The target is the bifunctional protein PyrR from a Myxococcales bacterium.

Target sequence: MQLVNERILIDATALGRVVRRMAVETIEKSEGLDNLVLVGIHTGGVHLCERIANAIEEVEGERPNSGRIDITLYRDDAFLGLPRPVIGETRIPNDSIAGKTVVLVDDVLFTGRTVRAALNALLDFGRPSKILLAVLVDRGRRELPVQADIVGYNVTTGPMHVVEAELKESGGTDQVVLYKRRTDAQEGGA

Starting minibinder sequence: HERPWDYEQLIYLPPSATRAEAERARERLLAAARRNHPGYDVEVEVLELPEGYGLRARLRRREPQ

The predicted pose of the binder on its target:
């Protein structure tokens, strides 16, 4: 199976502006920086989370507390095709999440299953007063009743689509790309 | 004799976390991992790190008999 680039949803120039807008929205929805904790969902949300934290620091003069969670232990799907060993990391912020407004950060919102696992993981480390969700892209096609509070880009996708946030931190070119899968029948066409 | 693990996660708790809080987190994480990955052997242990307590979770697929 291979992926064909169908469309660039956010190019490198636009990505910076989208992240800054998300940072401003995050500030507006917070009850003050002291009460705000950002938590990036490993892997895709971690880099975005750090960029949002940087943008908040630029606007507010102070960096919000941030952490990360790896939700693998809370997922209910198998570890298919992964080489060994797979190493994950969770880092709970310095000030704990108890009583705070936590903003979960992920790159792409799809079925909502990642968010469900992230909520379970987060709540095992404390009880926030509020949890908000920020995503760079909402691609639709939900399988759970989950919605983001802050969205960078909305797109409607089909069953053969894949959305990838290809950030420089992960070796990409700072683009968000809509790909389409080619089936075995399409690949074998001649 | 010990089989290699398929997955490991390091968890860094807040510096203010006590040993008791770390043990409760260990227990919750162990239960969650067993519930979500019933075909795996699961180990979770408390670590003493320079900055405070942490956890190490390890998962290994059970081999067929």
């Amino acid at each position: 199976m291979q992926l064909v680039n169908e469309r660039i949803l956010i190019d490198a120039t636009a990505l910076g502006r989208v992240v800054r807008r998300m940072a401003v929205e995050t500030i507006e929805k917070s009850e003050g920086l002291d009460n705000l904790v950002l938590v990036g969902i490993h892997t895709g949300g971690v880099h975005l989370c750090e960029r949002i934290a940087n943008a908040i620091e630029e606007v507010e003069g102070e960096r919000p507390n941030s952490g990360r969670i790896d939700i693998t232990l809370y997922r209910d799907d198998a570890f298919l095709g992964l080489p060994r060993p797979v190493i994950g990391e969770t880092r709970i912020p310095n000030d704990s999440i108890a009583g705070k407004t936590v903003v979960l950060v992920d790159d792409v919102l799809f079925t909502g299953r990642t968010v469900r696992a992230a909520l379970n993981a987060l709540l095992d480390f404390g009880r926030p007063s509020k949890i908000l969700l920020a995503v760079l892209v909402d691609r639709g096609r939900r399988e759970l009743p989950v919605q983001a509070d802050i969205v960078g880009y909305n797109v409607t996708t089909g069953p053969m689509h894949v959305v990838e946030a290809e950030l420089k931190e992960s070796g990409g070119t700072d683009q968000v790309v809509l790909y389409k899968r080619r089936t075995d029948a399409q690949e074998g066409g001649a | 004799h010990e089989r290699p693990w398929d997955y490991e996660q390091l968890i860094y708790l807040p510096p203010s976390a006590t040993r008791a809080e770390a043990e409760r987190a260990r227990e919750r994480l162990l239960a969650a991992a067993r519930r979500n990955h019933p075909g795996y052997d699961v180990e979770v242990e408390v670590l003493e790190l320079p900055e405070g307590y942490g956890l190490r979770a390890r998962l290994r697929r059970r081999e067929p008999q």

All structures and binding outcomes described here are computed predictions, not measurements.

## Variant 1: I11E

Binder I11, in the first strand, rests against target T90 and F125. With I11E, the binder is predicted to hold the target far less firmly. No reliable bound structure emerges, but a carboxylate is probably ill suited to a site beside a phenyl ring. The starting design remains the current lead.

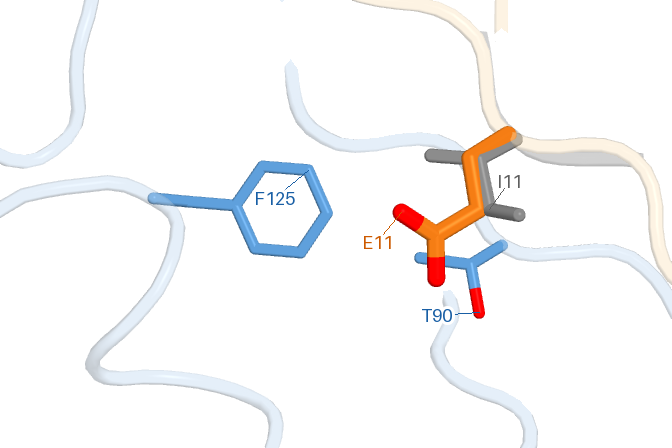
Binder substitution I11E beside target T90 and F125, with the old side chain in gray, the new one in orange and target residues in blue. The close-ups each come from a single predicted structure, whose polar contacts are dashed; a bond that most other predictions lack is treated as absent in the text.

## Variant 2: Q9M/Y12F/N36E

Binder Q9 hydrogen-bonds to target T90 and the D70 backbone, binder Y12 lies against target E89 and R91, and binder N36, in the helix, hydrogen-bonds to the target's L73 backbone. Predicted binding deteriorates sharply. The complex cannot be modelled with confidence. Each substitution removes a side-chain hydrogen-bond donor, but their effects cannot be separated.

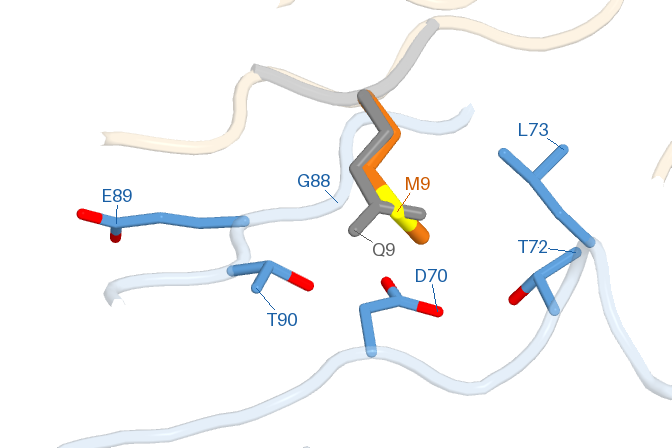
Q9M, with the variant laid onto the earlier design's pose, near target D70, G88, E89 and T90.

## Variant 3: L29H

Binder L29, in the helix, contacts target L73 and Y74. Modelling L29H suggests better binding, and the variant becomes the current lead. The histidine keeps L73 and exchanges Y74 for target D124, while binder Y12 gains a hydrogen bond to target R91. A polar ring may suit this border between nonpolar and acidic surface, although the shifts elsewhere could also contribute.

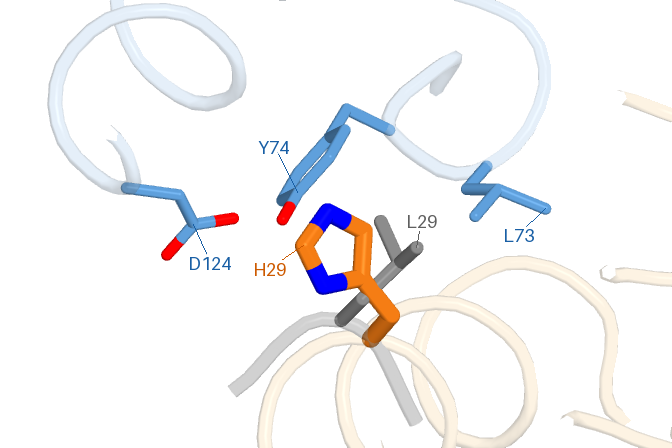
L29H among target L73, Y74 and D124.

## Variant 4: E8G

Binder E8 forms backbone hydrogen bonds with target V86 and G88, pairing the binder's first strand with a target strand. E8G appears to impair predicted binding severely, and no dependable pose is found. Glycine can make the same backbone bonds, so its flexibility and low strand propensity are the likelier cause.

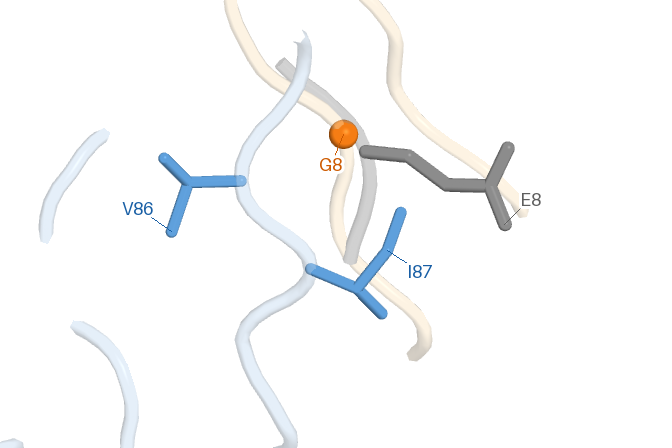
E8G beside target V86 and I87.

## Variant 5: Y12D

In the current lead, binder Y12 contacts target E89, hydrogen-bonds to R91 and pairs with the T90 backbone. With Y12D, the modelled binder holds the target much less firmly. The backbone pairing and a contact with R91 survive, but the hydrogen bond to R91 is gone and the aspartate sits close to E89. Charge repulsion probably compounds the loss of the ring.

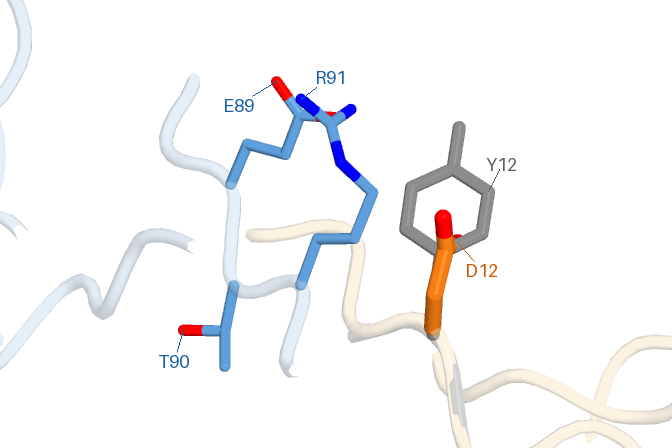
Y12D with target E89, T90 and R91.

## Variant 6: R28F/A32Y/Y40F

On the binder helix, R28 forms a salt bridge with target D124 and A32 meets target Y74; binder Y40, in the second strand, touches target F79. Computed binding falls steeply. F28 only grazes the target, while F40 retains F79. Y32 hydrogen-bonds to target R116 and N120, but binder H29 and A33 lose target L73. The lost salt bridge and a helix displaced by bulkier residues are both plausible causes.

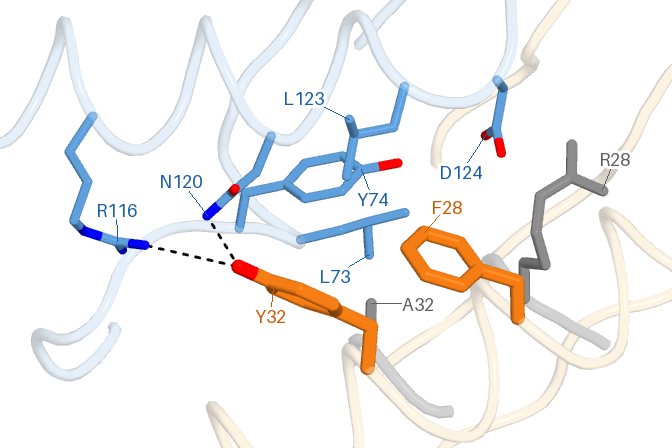
A32Y and R28F near target L73, Y74, R116, N120, L123 and D124.

## Variant 7: Y12L

Binder Y12 again starts out spanning target E89 and R91. The prediction for Y12L suggests poorer binding. Leucine keeps the T90 backbone pairing and touches R91, but neither reaches E89 nor hydrogen-bonds to R91. The loss is milder than with aspartate, consistent with both replacements giving up tyrosine's reach and hydroxyl while only one adds repulsion.

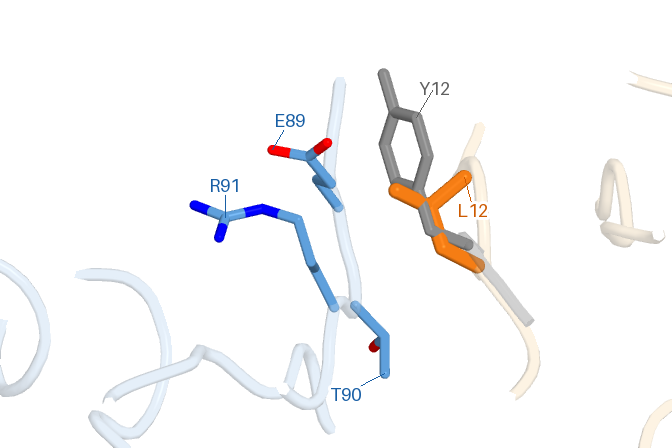
Y12L with target E89, T90 and R91.

## Variant 8: P15H/H29L/H37F

Binder P15, in the loop after the first strand, touches target D95, and binder H29 touches target L73 and D124. Binder H37, just past the helix, hydrogen-bonds to the target's T72 backbone and contacts L73 and F79. Together the substitutions appear to improve predicted binding, and this variant becomes the current lead.

H15 hydrogen-bonds to target N94, the restored L29 returns to L73 and Y74, and F37 settles among target T72, L73, A78 and L82. The new hydrogen bond and the phenyl ring's fit to a largely nonpolar patch may both help, but neither is tested alone.

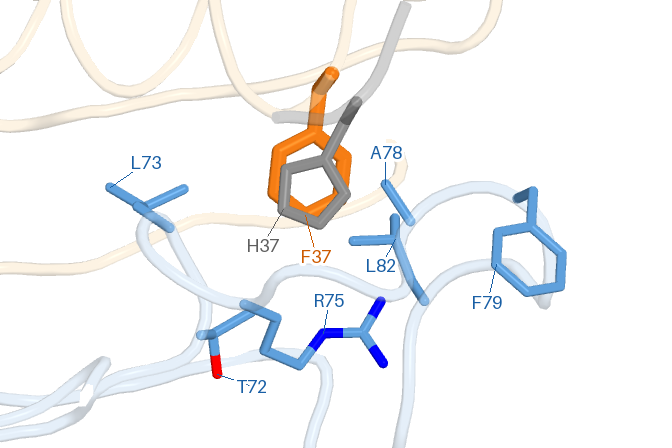
H37F among target T72, L73, R75, A78, F79 and L82.

## Variant 9: Q9Y

Binder Q9 lies against target D70, G88 and E89 and hydrogen-bonds to T90. With Q9Y, the binder is expected to hold the target far less firmly. The tyrosine keeps these contacts, reaches target L73 and hydrogen-bonds to the D70 backbone, so the contacts do not explain the loss.

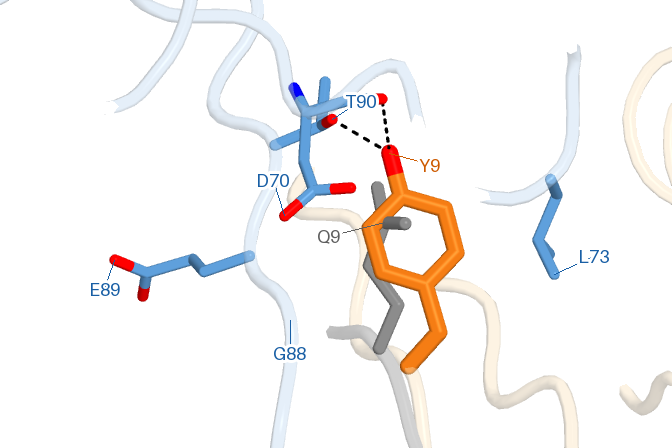
Q9Y among target D70, L73, G88, E89 and T90.

## Variant 10: D6H/L10M/F37L

Binder D6 only skims target L82 and V86, binder L10 pairs with the backbone of target G88 and T90, and binder F37 contacts target T72, L73, A78 and L82. Predicted binding deteriorates. H6 remains peripheral and M10 keeps the pairing, whereas L37 retains only L73. Reduced packing at position 37 is a plausible cause, though the other substitutions may share the blame.

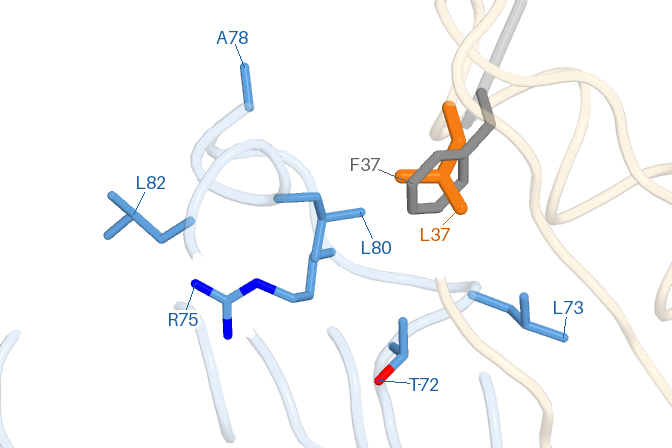
F37L near target T72, L73, R75, A78, L80 and L82.

## Variant 11: A32Y

Binder A32 sits against target Y74. Modelling A32Y on its own suggests much poorer binding. The tyrosine touches target L73 and Y74, but binder R28, N36 and F37 lose their contacts with target D124, Y74 and T72, respectively. As in variant 6, a large ring here seems to disturb the seating of the helix.

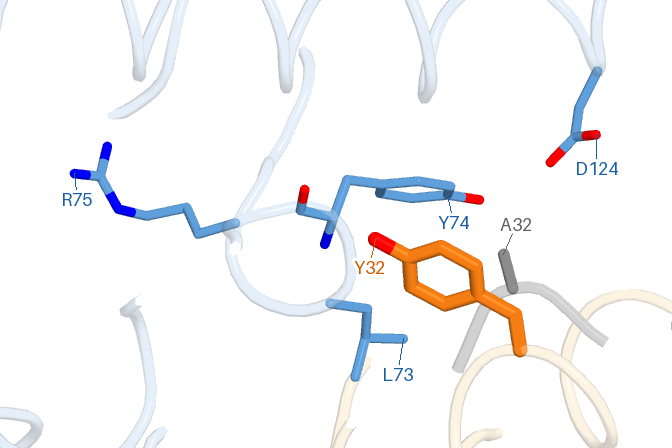
A32Y near target L73, Y74, R75 and D124.

## Variant 12: P14S

Binder P14, in the loop following the first strand, rests on target I92 and S96. P14S appears to impair computed binding markedly. Serine makes only glancing contact with the target from I92 to S96, and binder A25 loses target F125. Proline probably supplies both a compact nonpolar surface and a rigid backbone that positions the loop.

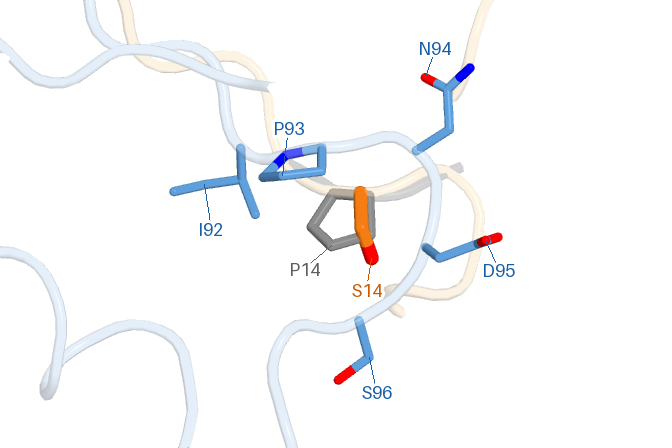
P14S beside target I92, P93, N94, D95 and S96.

## Variant 13: L10S/P14R/A33D

Binder L10 pairs with target G88 and T90, binder P14 meets target I92 and S96, and binder A33, in the helix, brushes target L73. With these substitutions, the binder is predicted to hold the target far less firmly, and no trustworthy complex is obtained. Losing the proline, weakening the strand or placing a charge beside L73 could each be responsible.

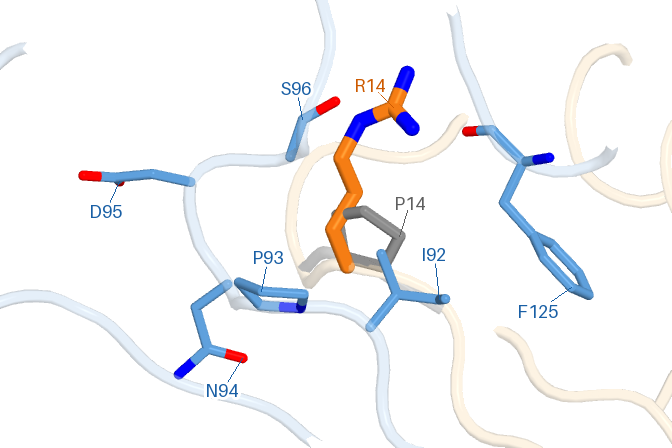
P14R, with the variant laid onto the earlier design's pose, near target I92 to S96 and F125.

## Variant 14: L29N

Binder L29 contacts target L73 and Y74. Predicted binding holds about steady with L29N, and the current lead is kept. The asparagine retains L73 and hydrogen-bonds to target Y74 and D124, and binder R28 forms a salt bridge with D124. However, binder I11 loses target F125 and binder Y12 loses its backbone bond to target I92, so gains and losses may cancel.

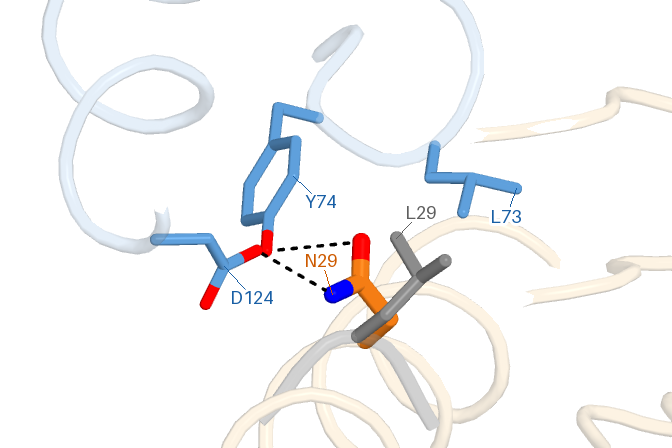
L29N among target L73, Y74 and D124.

## Variant 15: A25I

Binder A25, in the helix, touches target F125. Modelling A25I suggests better binding, and the variant becomes the current lead. Isoleucine meets the same ring, and its larger nonpolar surface probably covers it more fully. Elsewhere, binder H15 gains a backbone hydrogen bond to target N94, and binder L29 loses target Y74.

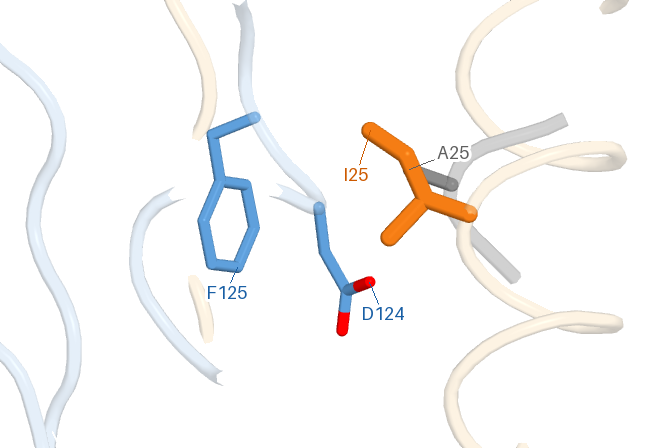
A25I beside target D124 and F125.

## Variant 16: L13F

Binder L13, just beyond the first strand, also lies against target F125. L13F appears to impair predicted binding. The phenylalanine still touches F125, so the contacts offer no explanation, although a rigid ring may fit less well than leucine.

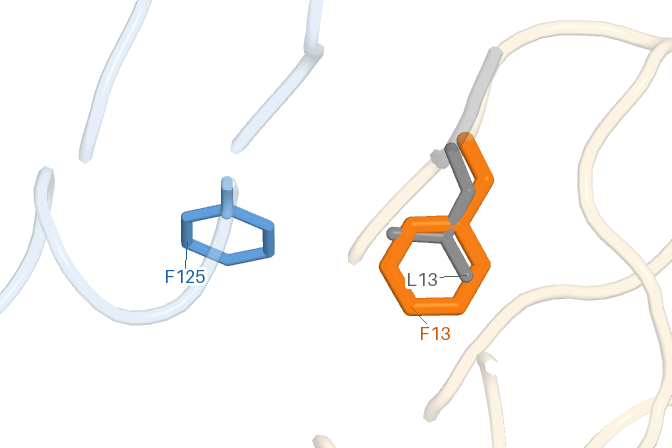
L13F beside target F125.

## What the target favors

The best design is variant 15, which differs from the start by P15H/A25I/H37F. It is predicted to bind far better than the starting design, with a confidently modelled interface.

Final sequence: HERPWDYEQLIYLPHSATRAEAERIRERLLAAARRNFPGYDVEVEVLELPEGYGLRARLRRREPQ

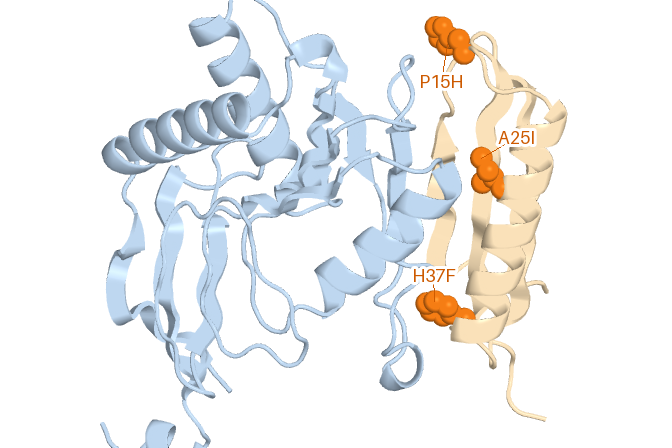
The final complex, with the target in pale blue, the binder in pale orange and side chains that differ from the start as orange spheres.

The predictions favor a binder whose strand, from D6 to Y12, pairs with the target backbone at V86, G88, T90 and I92. Along it, they favor a strand-compatible residue at binder position 8, glutamine at 9 and tyrosine at 12, where the side chain spans target E89 and R91. In the following loop, proline is preferred at 14, and histidine at 15 offers hydrogen bonds to target N94.

Target F125 is best served by aliphatic side chains, namely binder I11, L13 and I25. Around target L73 and Y74, the models favor a small residue at binder position 32 and are compatible with phenylalanine at 37, though the latter was only tested alongside other changes. Binder position 29 is permissive, accepting leucine, histidine or asparagine.

The predictions disfavor acidic residues at binder positions 11 and 12, glycine at 8, leucine at 12, serine at 14, and the aromatic replacements tried at 9, 13 and 32, even where these add contacts.